The target is a response regulator receiver domain-containing protein from Pricia.

Target sequence: MKYDLIYLVDDFDVVNFLHRILLRKLGLEERAKVFTNPEKALEDIQAHGGEDLRILILLDINMPEMSGFEFLEHMMVGTFSQNIDVIIVTSSVSESDMGLAKEYPRFVRDFVTKPLQINRLRDITKSVDGIEKSNLP

Starting minibinder: QLKRLTRRQRRRLRRYFRRRLESDGIEVDNDEDVEELVERADRQVARGNPAPMRELRRILGVLPPDD

Backbone model:
Amino acid sequence: MKYDLIYLVDDFDVVNFLHRILLRKLGLEERAKVFTNPEKALEDIQAHGGEDLRILILLDINMPEMSGFEFLEHMMVGTFSQNIDVIIVTSSVSESDMGLAKEYPRFVRDFVTKPLQINRLRDITKSVDGIEKSNLP
Amino acid sequence: QLKRLTRRQRRRLRRYFRRRLESDGIEVDNDEDVEELVERADRQVARGNPAPMRELRRILGVLPPDD
């Protein structure tokens, strides 16, 4: 298991609950924190800044008042640990959004389209080694 | 006035969410998750938030106009 906390940040609560169901199937729901308000999510993540935790953020782009890219800007200028990975989850893939996502390489690891499928979420949350050592000679 | 999903729209959402979960291999034994998804969608429609309304319309394959 790679992440201690998994932040679900999307103003559409249905999407957050769908992602919680996927995490429950993977045995990870207890690690999930749900936010429909991205400012509240930033405050909560900042509060963990003194802890040695690995954090995953599933981040929507198209949110009112603070977009996912504005969220990432706050992370870049703020004091956030290096143990945070962001997966951008969006309704559509545009070349401009993919280009903007590349401006945040400190945090952004991938850019995926909705709906986020369980196999993709499994791959994201697996250990970085990826292969069980019991399966290797 | 609060707007609510119609009975027909709720049935369509139940089918959509069930199929969505089953496509990921998630067995829908007692419909609790499906009903919670429908209730969350209904609450967001009642609040009138424009962004969730566009996403919901896309999921439903367009809510028919109420002419």
């Amino acid at each position: 298991m790679k992440y201690d906390l998994i932040y679900l940040v999307d103003d559409f609560d249905v999407v957050n609950f769908l992602h919680r169901i996927l995490l429950r199937k993977l045995g990870l729901e207890e690690r999930a924190k749900v936010f429909t308000n991205p400012e509240k999510a930033l405050e909560d993540i900042q509060a963990h800044g003194g802890e040695d935790l690995r954090i995953l953020i599933l981040l929507d782009i198209n949110m009112p008042e603070m977009s996912g890219f504005e969220f990432l800007e706050h992370m870049m200028v703020g004091t956030f640990s290096q143990n945070i990975d962001v997966i951008i989850v969006t309704s559509s893939v545009s070349e401009s959004d993919m280009g903007l996502a590349k401006e945040y390489p400190r945090f952004v690891r991938d850019f995926v389209t909705k709906p986020l499928q369980i196999n993709r979420l499994r791959d994201i949350t697996k250990s970085v080694d990826g292969i069980e050592k019991s399966n290797l000679p | 006035q609060l707007k609510r999903l119609t009975r027909r729209q709720r049935r369509r959402l139940r089918r959509y969410f069930r199929r969505r979960l089953e496509s990921d291999g998630i067995e829908v034994d007692n419909d609790e998750d499906v009903e919670e998804l429908v209730e969350r969608a209904d609450r967001q429609v009642a609040r009138g938030n424009p962004a969730p309304m566009r996403e919901l319309r896309r999921i439903l394959g367009v809510l028919p106009p109420d002419d």

Every structure and binding outcome here is a computational prediction, and none has been measured.

## Round 1

We begin with Gly25→Tyr + Ile26→Met + Gln44→Met. In a binder loop, Gly25 grazes target Lys25, and Ile26 rests against target Ile21 and Lys25. On helix 2, Gln44 lies against target Phe12 and hydrogen-bonds to the backbone of Asp11 and Asp13.

The modelled interface deteriorates sharply, so the starting design remains the incumbent, our best so far. The variant has no reliable placement on the target. Perhaps the loop needs glycine's flexibility, but we cannot single out a mutation.

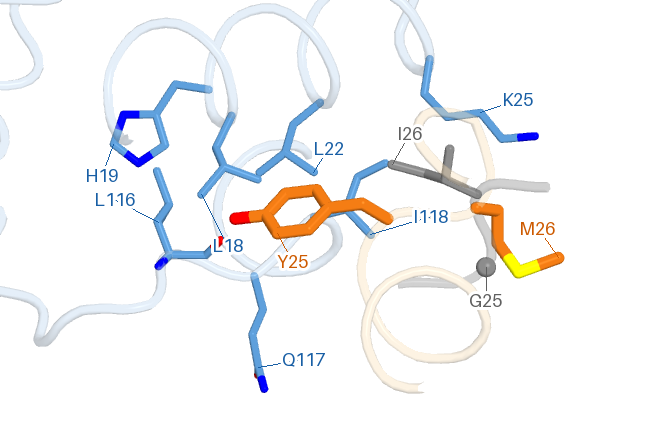
Gly25→Tyr + Ile26→Met overlaid on the earlier pose near target Leu22 and Lys25, with old side chains gray, new ones orange and target residues blue. Only one of the repeated predictions is pictured each time, with dashes for its possible hydrogen bonds; a bond that most other predictions lack is treated as absent in the text.

## Round 2

Next comes Asp24→Asn + Ile26→Val + Ala41→Ser. Asp24, on binder helix 1, touches target Leu22, Gln117 and Ile118 and hydrogen-bonds to the Ile118 backbone. Ile26 meets target Ile21 and Lys25, while Ala41 skims Val14.

Predicted binding is essentially unchanged, and the incumbent stays. Asparagine reproduces aspartate's contacts, suggesting that the charge is dispensable. The shorter valine retains only target Ile21, and serine remains peripheral.

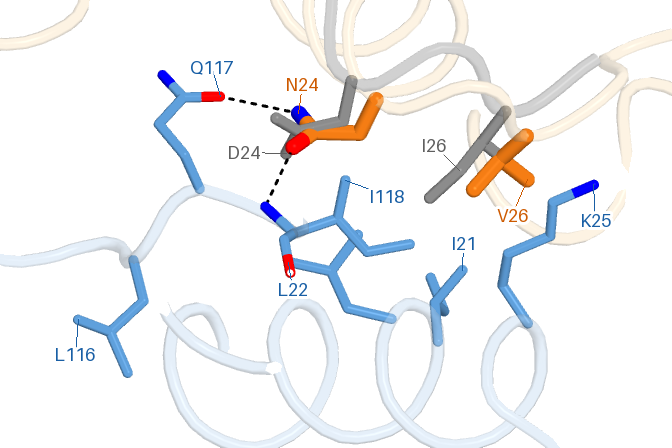
Asp24→Asn + Ile26→Val beside target Ile21, Leu22 and Ile118.

## Round 3

Now consider Gln44→Ala + Pro52→His. Both original residues touch target Phe12, the proline from helix 3, and the glutamine also bonds to the neighboring target backbone.

The modelled interface improves, making this our new incumbent. Alanine gives up those hydrogen bonds, but histidine lies against target Asp11 and Phe12 and hydrogen-bonds to Asp11. Binder Arg40 gains target Val14, and binder Ile59 gains Ser91 and Lys114. Trimming one side chain while adding a polar ring may let the helices settle closer, though the credit belongs to the pair.

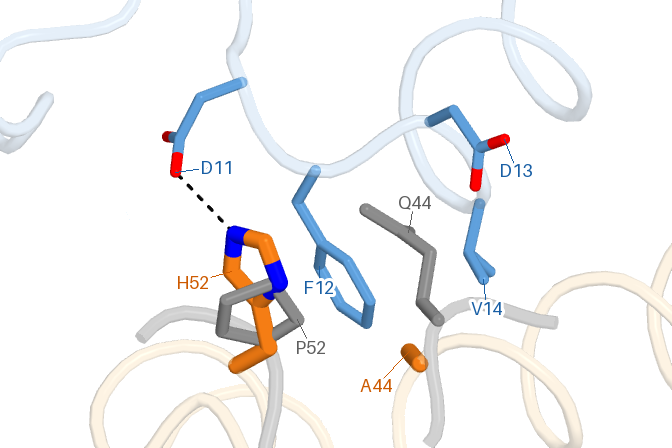
Gln44→Ala + Pro52→His around target Asp11, Phe12 and Asp13.

## Round 4

On this new background we try Asp24→Asn + Ile26→Val. Asp24 still bonds to the target's Ile118 backbone, and Ile26 now touches target Leu22 and Lys25.

The prediction hardly moves, and neither mutation is kept. Asparagine preserves the bond, while valine meets target Ile21 and Lys25. Both look like conservative substitutions.

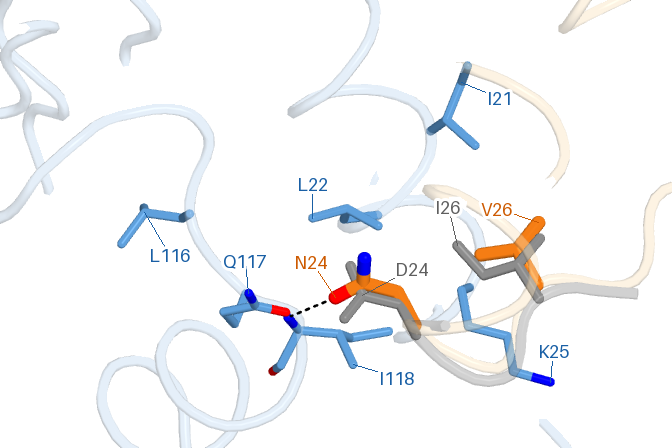
Asp24→Asn + Ile26→Val near target Ile21, Lys25 and Ile118.

## Round 5

Here we have Arg20→Met + Asp24→Gly + Arg43→Lys. Binder Arg20 and Asp24 hydrogen-bond to the target backbone at Leu116 and Ile118, respectively. Arg43 only brushes target Asp13.

This combination is predicted to weaken binding and is dropped. Methionine finds target Leu18 and Pro115, but both backbone bonds disappear, and lysine makes no lasting contact. Glycine is a plausible culprit, since it removes a well-placed side chain and tends to destabilize helices.

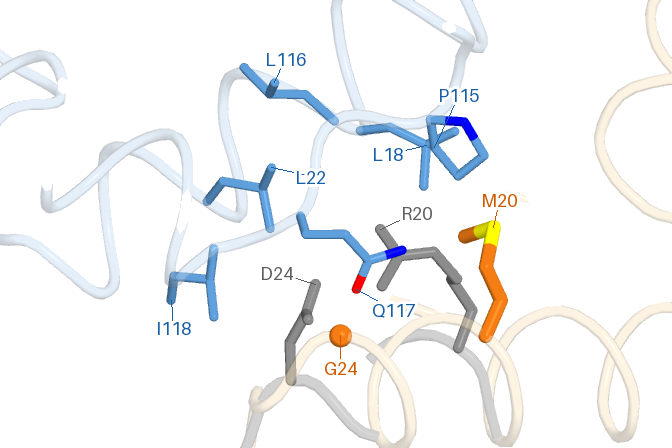
Arg20→Met + Asp24→Gly facing target Leu18, Pro115 and Ile118.

## Round 6

Take Leu37→Asn + Ile59→Val. Binder Leu37 nestles among target Phe17, Leu18 and Ile21, while Ile59 reaches Ser91, Lys114 and Pro115.

The modelled interface deteriorates, so the incumbent stands. Asparagine bonds to the target's Val14 backbone and still touches Phe17, but loses Leu18 and Ile21. Valine retains only Ser91. A hydrogen bond is probably poor compensation for placing a polar group on this greasy surface.

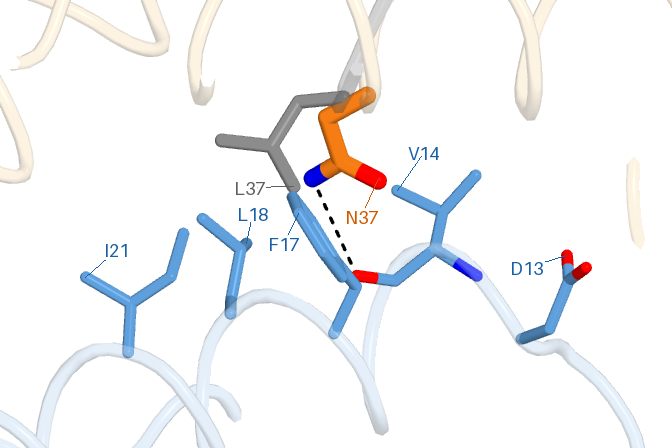
Leu37→Asn against target Val14, Phe17, Leu18 and Ile21.

## Round 7

The mutations are Asp24→Asn + Asp33→Gln + Ala44→Ile. Asp24 holds the target's Ile118 backbone, Asp33 touches target Ile21 and forms a salt bridge with Arg24, and Ala44 just reaches Phe12.

Predicted binding weakens greatly, and we discard the variant. Asparagine keeps its backbone bond, glutamine loses the salt bridge, and isoleucine presses against target Phe12 and Val14. Binder Arg40 loses its contact with Val14. Crowding at position 44 could be responsible, as could the missing charge pair.

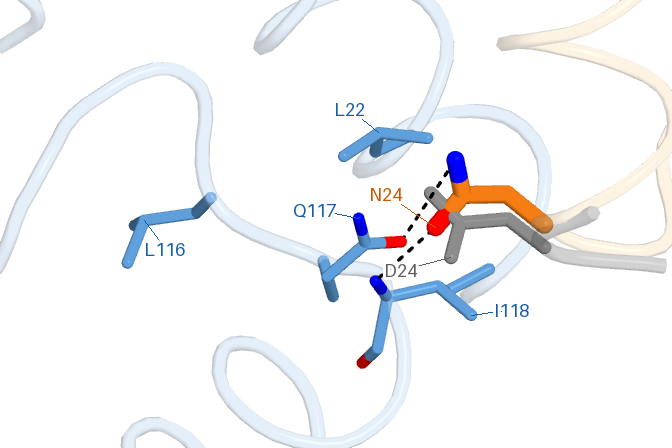
Asp24→Asn near target Leu22, Gln117 and Ile118.

## Round 8

We turn to Asp24→Asn + Met53→Leu. Asp24 sits against target Leu22, Gln117 and Ile118, whereas Met53, on helix 3, has no persistent partner on the target.

The modelled interface holds level, leaving the incumbent in place. Asparagine keeps Leu22 and Ile118, and leucine stays out of contact, which probably explains the indifference.

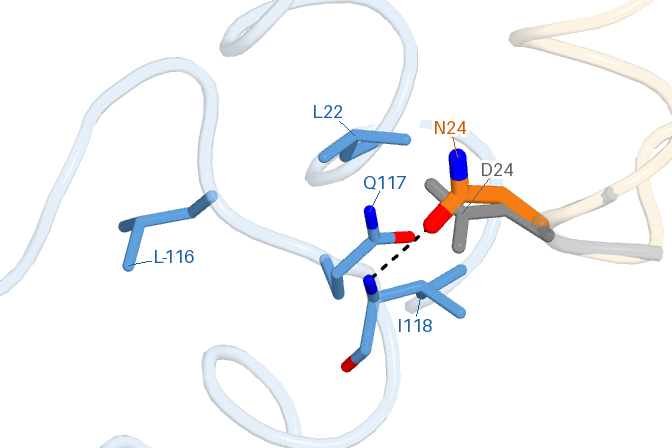
Asp24→Asn beside target Leu22 and Ile118.

## Round 9

Gln9→His + Asp24→Asn pairs a helix 1 position away from the interface with the aspartate that bonds to target Ile118.

There is no appreciable change in predicted binding, and nothing carries forward. Histidine does not engage the target. Binder Arg20 shifts its backbone bond from target Leu116 to Pro115, hinting that its exact placement matters little.

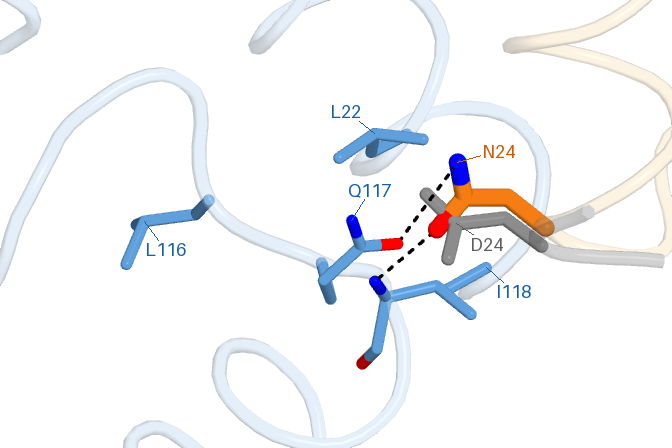
Asp24→Asn alongside target Leu116, Gln117 and Ile118.

## Round 10

Now we try Asp24→Asn + Asp33→Leu + Leu56→Ile. The aspartates engage target Ile118 and Arg24, respectively, and Leu56 leans on target Phe12.

The modelled interface comes out about even, so the incumbent remains. Asparagine and isoleucine keep those partners. Leucine at 33 gives up the salt bridge but touches target Phe17 as well as Ile21. Either hydrophobic contact compensates or the bridge contributes little, and the latter would point to Ile44 in round 7.

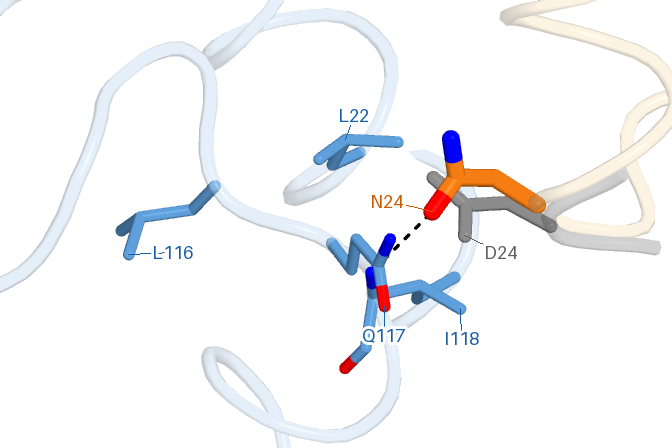
Asp24→Asn with target Leu22 and Ile118 nearby.

## Round 11

Next is Arg43→His + Glu55→Gln + Ile59→Val. Arg43 skims target Asp13, and Ile59 touches Ser91, Lys114 and Pro115. Binder Glu55 contacts target Phe12 and forms a salt bridge with Lys114, but also sits near the negatively charged Asp10 and Asp60.

Predicted binding stays much the same, and the mutations are set aside. Glutamine hydrogen-bonds to Lys114, perhaps balancing lost attraction with relieved repulsion. Histidine makes no stable contact, and valine loses only Pro115. Tolerance of valine here makes Asn37 the likelier problem in round 6.

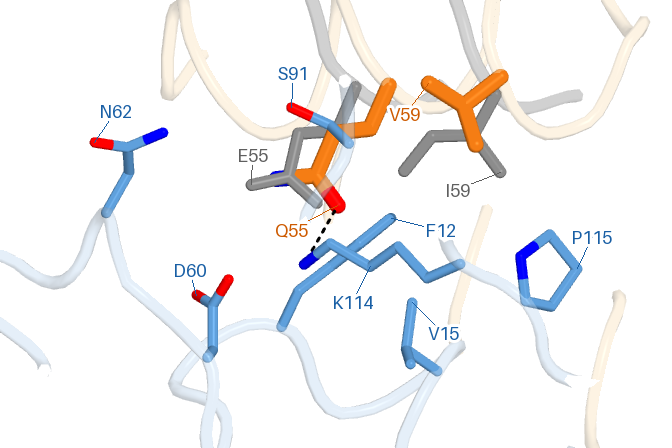
Glu55→Gln + Ile59→Val near target Phe12, Ser91 and Lys114.

## Round 12

Consider Arg43→Lys + His52→Tyr + Glu55→Tyr. Arg43 is marginal beside target Asp13, His52 bonds to target Asp11, and Glu55 pairs with target Lys114.

The modelled interface deteriorates, and we keep the incumbent. Lysine is disengaged, yet Tyr52 bonds to Asp11, and Tyr55 spreads across target Phe12, Val15, Ser91 and Lys114. The salt bridge goes, however, and binder Ile59 loses Lys114 and Pro115. The bulky rings may prop helix 3 away from the target.

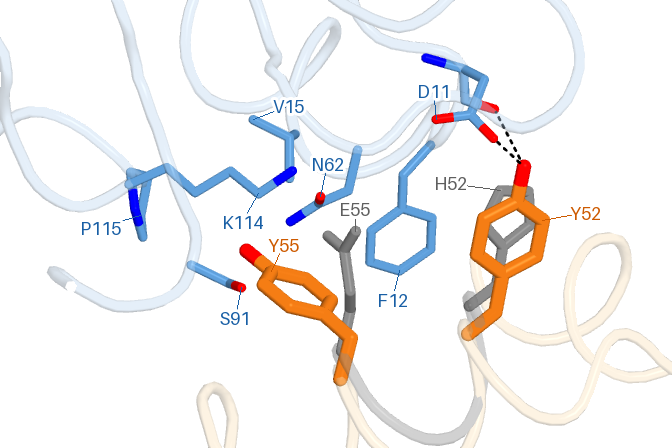
His52→Tyr + Glu55→Tyr around target Asp11, Phe12 and Lys114.

## Round 13

Here the set is Arg20→Val + Asp24→Asn + Leu56→Ile. Binder Arg20 and Asp24 bond to the backbone of target Leu116 and Ile118, and Leu56 touches Phe12.

These mutations are predicted to strengthen binding, and all three enter the new incumbent. Valine exchanges a hydrogen bond for hydrophobic contact with target Leu18 and Pro115, while asparagine and isoleucine keep their main partners. Since those two were in round 10's neutral variant, valine is the likeliest contributor, though it is never tested alone. Methionine reached the same patch in round 5, where Gly24 may have masked any benefit.

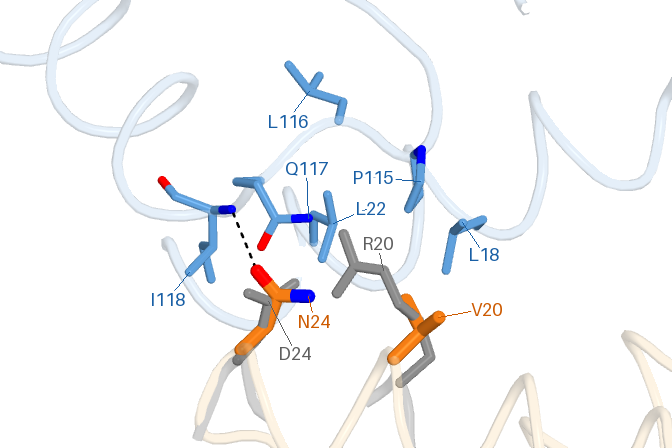
Arg20→Val + Asp24→Asn against target Leu18, Pro115 and Ile118.

## Round 14

We move to Leu37→Ile + His52→Arg. Leu37 now touches target Val14, Phe17, Leu18 and Ile21, and His52 fits against Asp11 and Phe12.

The modelled interface deteriorates badly, so neither is retained. Isoleucine loses Val14. Arginine gains a salt bridge with target Asp11 and a bond to the Asn62 backbone, but approaches the positively charged Lys114. Repulsion or poorer fit from isoleucine's branching could each outweigh those gains.

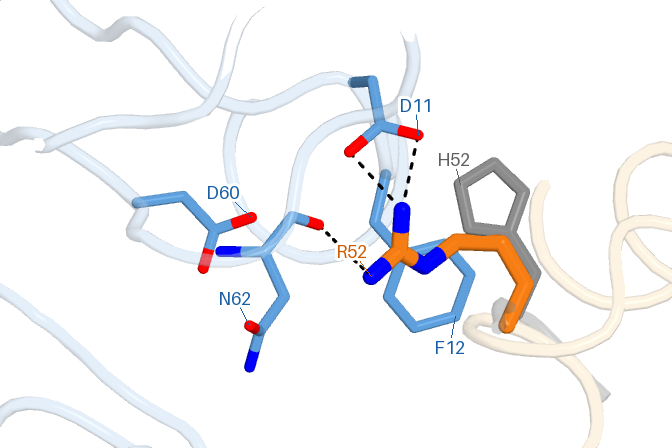
His52→Arg among target Asp11, Phe12, Asp60 and Asn62.

## Round 15

In Asn49→Arg + Val62→Ala, the binder's loop asparagine brushes target Asp11, and the helix 3 valine has no regular target contact.

Predicted binding is little altered, and the incumbent stays. Arginine forms a salt bridge with Asp11, while alanine remains uninvolved. A charge pair at the rim may gain little over contact with water.

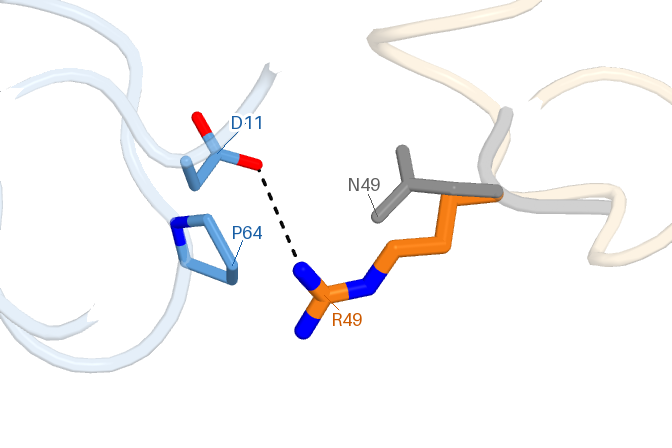
Asn49→Arg near target Asp11 and Pro64.

## Round 16

Asp29→Ser + Val45→Ser changes a binder loop residue and a helix 2 residue, neither consistently touching the target.

The modelled interface is effectively unchanged, and the mutations are not adopted. Both serines also stay clear of the target, the probable reason for the flat result.

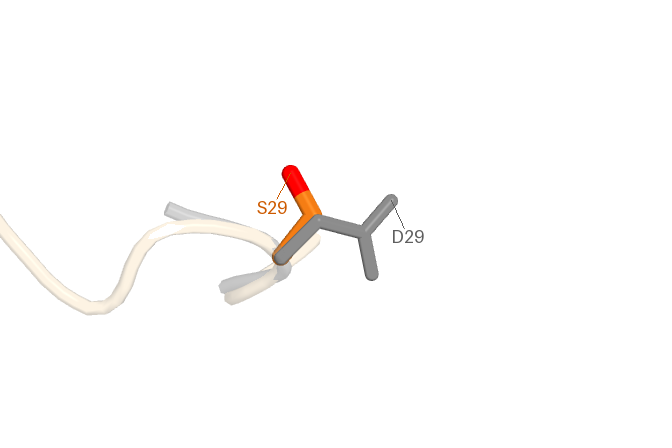
Asp29→Ser, with no target residue close enough to be drawn.

## What this target wants

The best design is the incumbent from round 13: QLKRLTRRQRRRLRRYFRRVLESNGIEVDNDEDVEELVERADRAVARGNPAHMREIRRILGVLPPDD

It carries Arg20→Val + Asp24→Asn + Gln44→Ala + Pro52→His + Leu56→Ile, and is predicted to bind far more strongly than the starting design, with a confidently modelled interface.

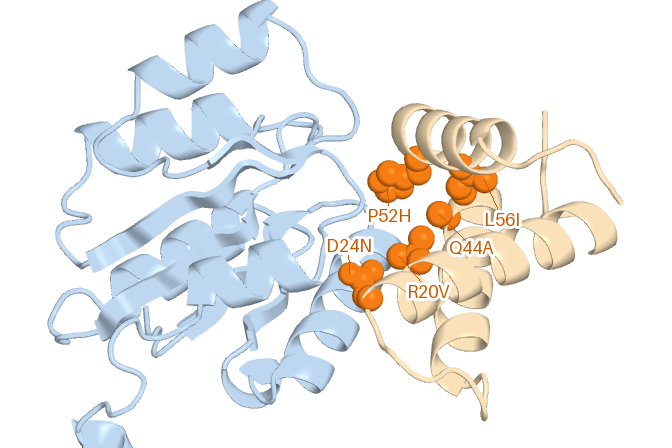
The final complex, with the target pale blue, the binder pale orange and side chains that differ from the start as orange spheres.

The predictions favor hydrophobic coverage of target Val14, Phe17, Leu18 and Ile21, centered on binder Leu37 and supported by binder Phe17, Leu21 and Ile26. Valine at binder position 20 extends that coverage to target Pro115, and position 24 suits asparagine or aspartate, bonding to the Ile118 backbone.

Around target Asp11 and Phe12, they favor alanine at 44 together with histidine at 52, and leucine or isoleucine at 56. Binder Arg40 keeps its salt bridge with target Asp13, while the acidic residues at 33 and 55 appear replaceable by leucine and glutamine, respectively.

With the caution that every mutation came in combination, the predictions argue against glycine at 24, a bulkier loop at 25 and 26, asparagine or isoleucine at 37, large side chains at 44, arginine at 52, and paired tyrosines at 52 and 55. They favor a close fit over simply adding salt bridges or bulk.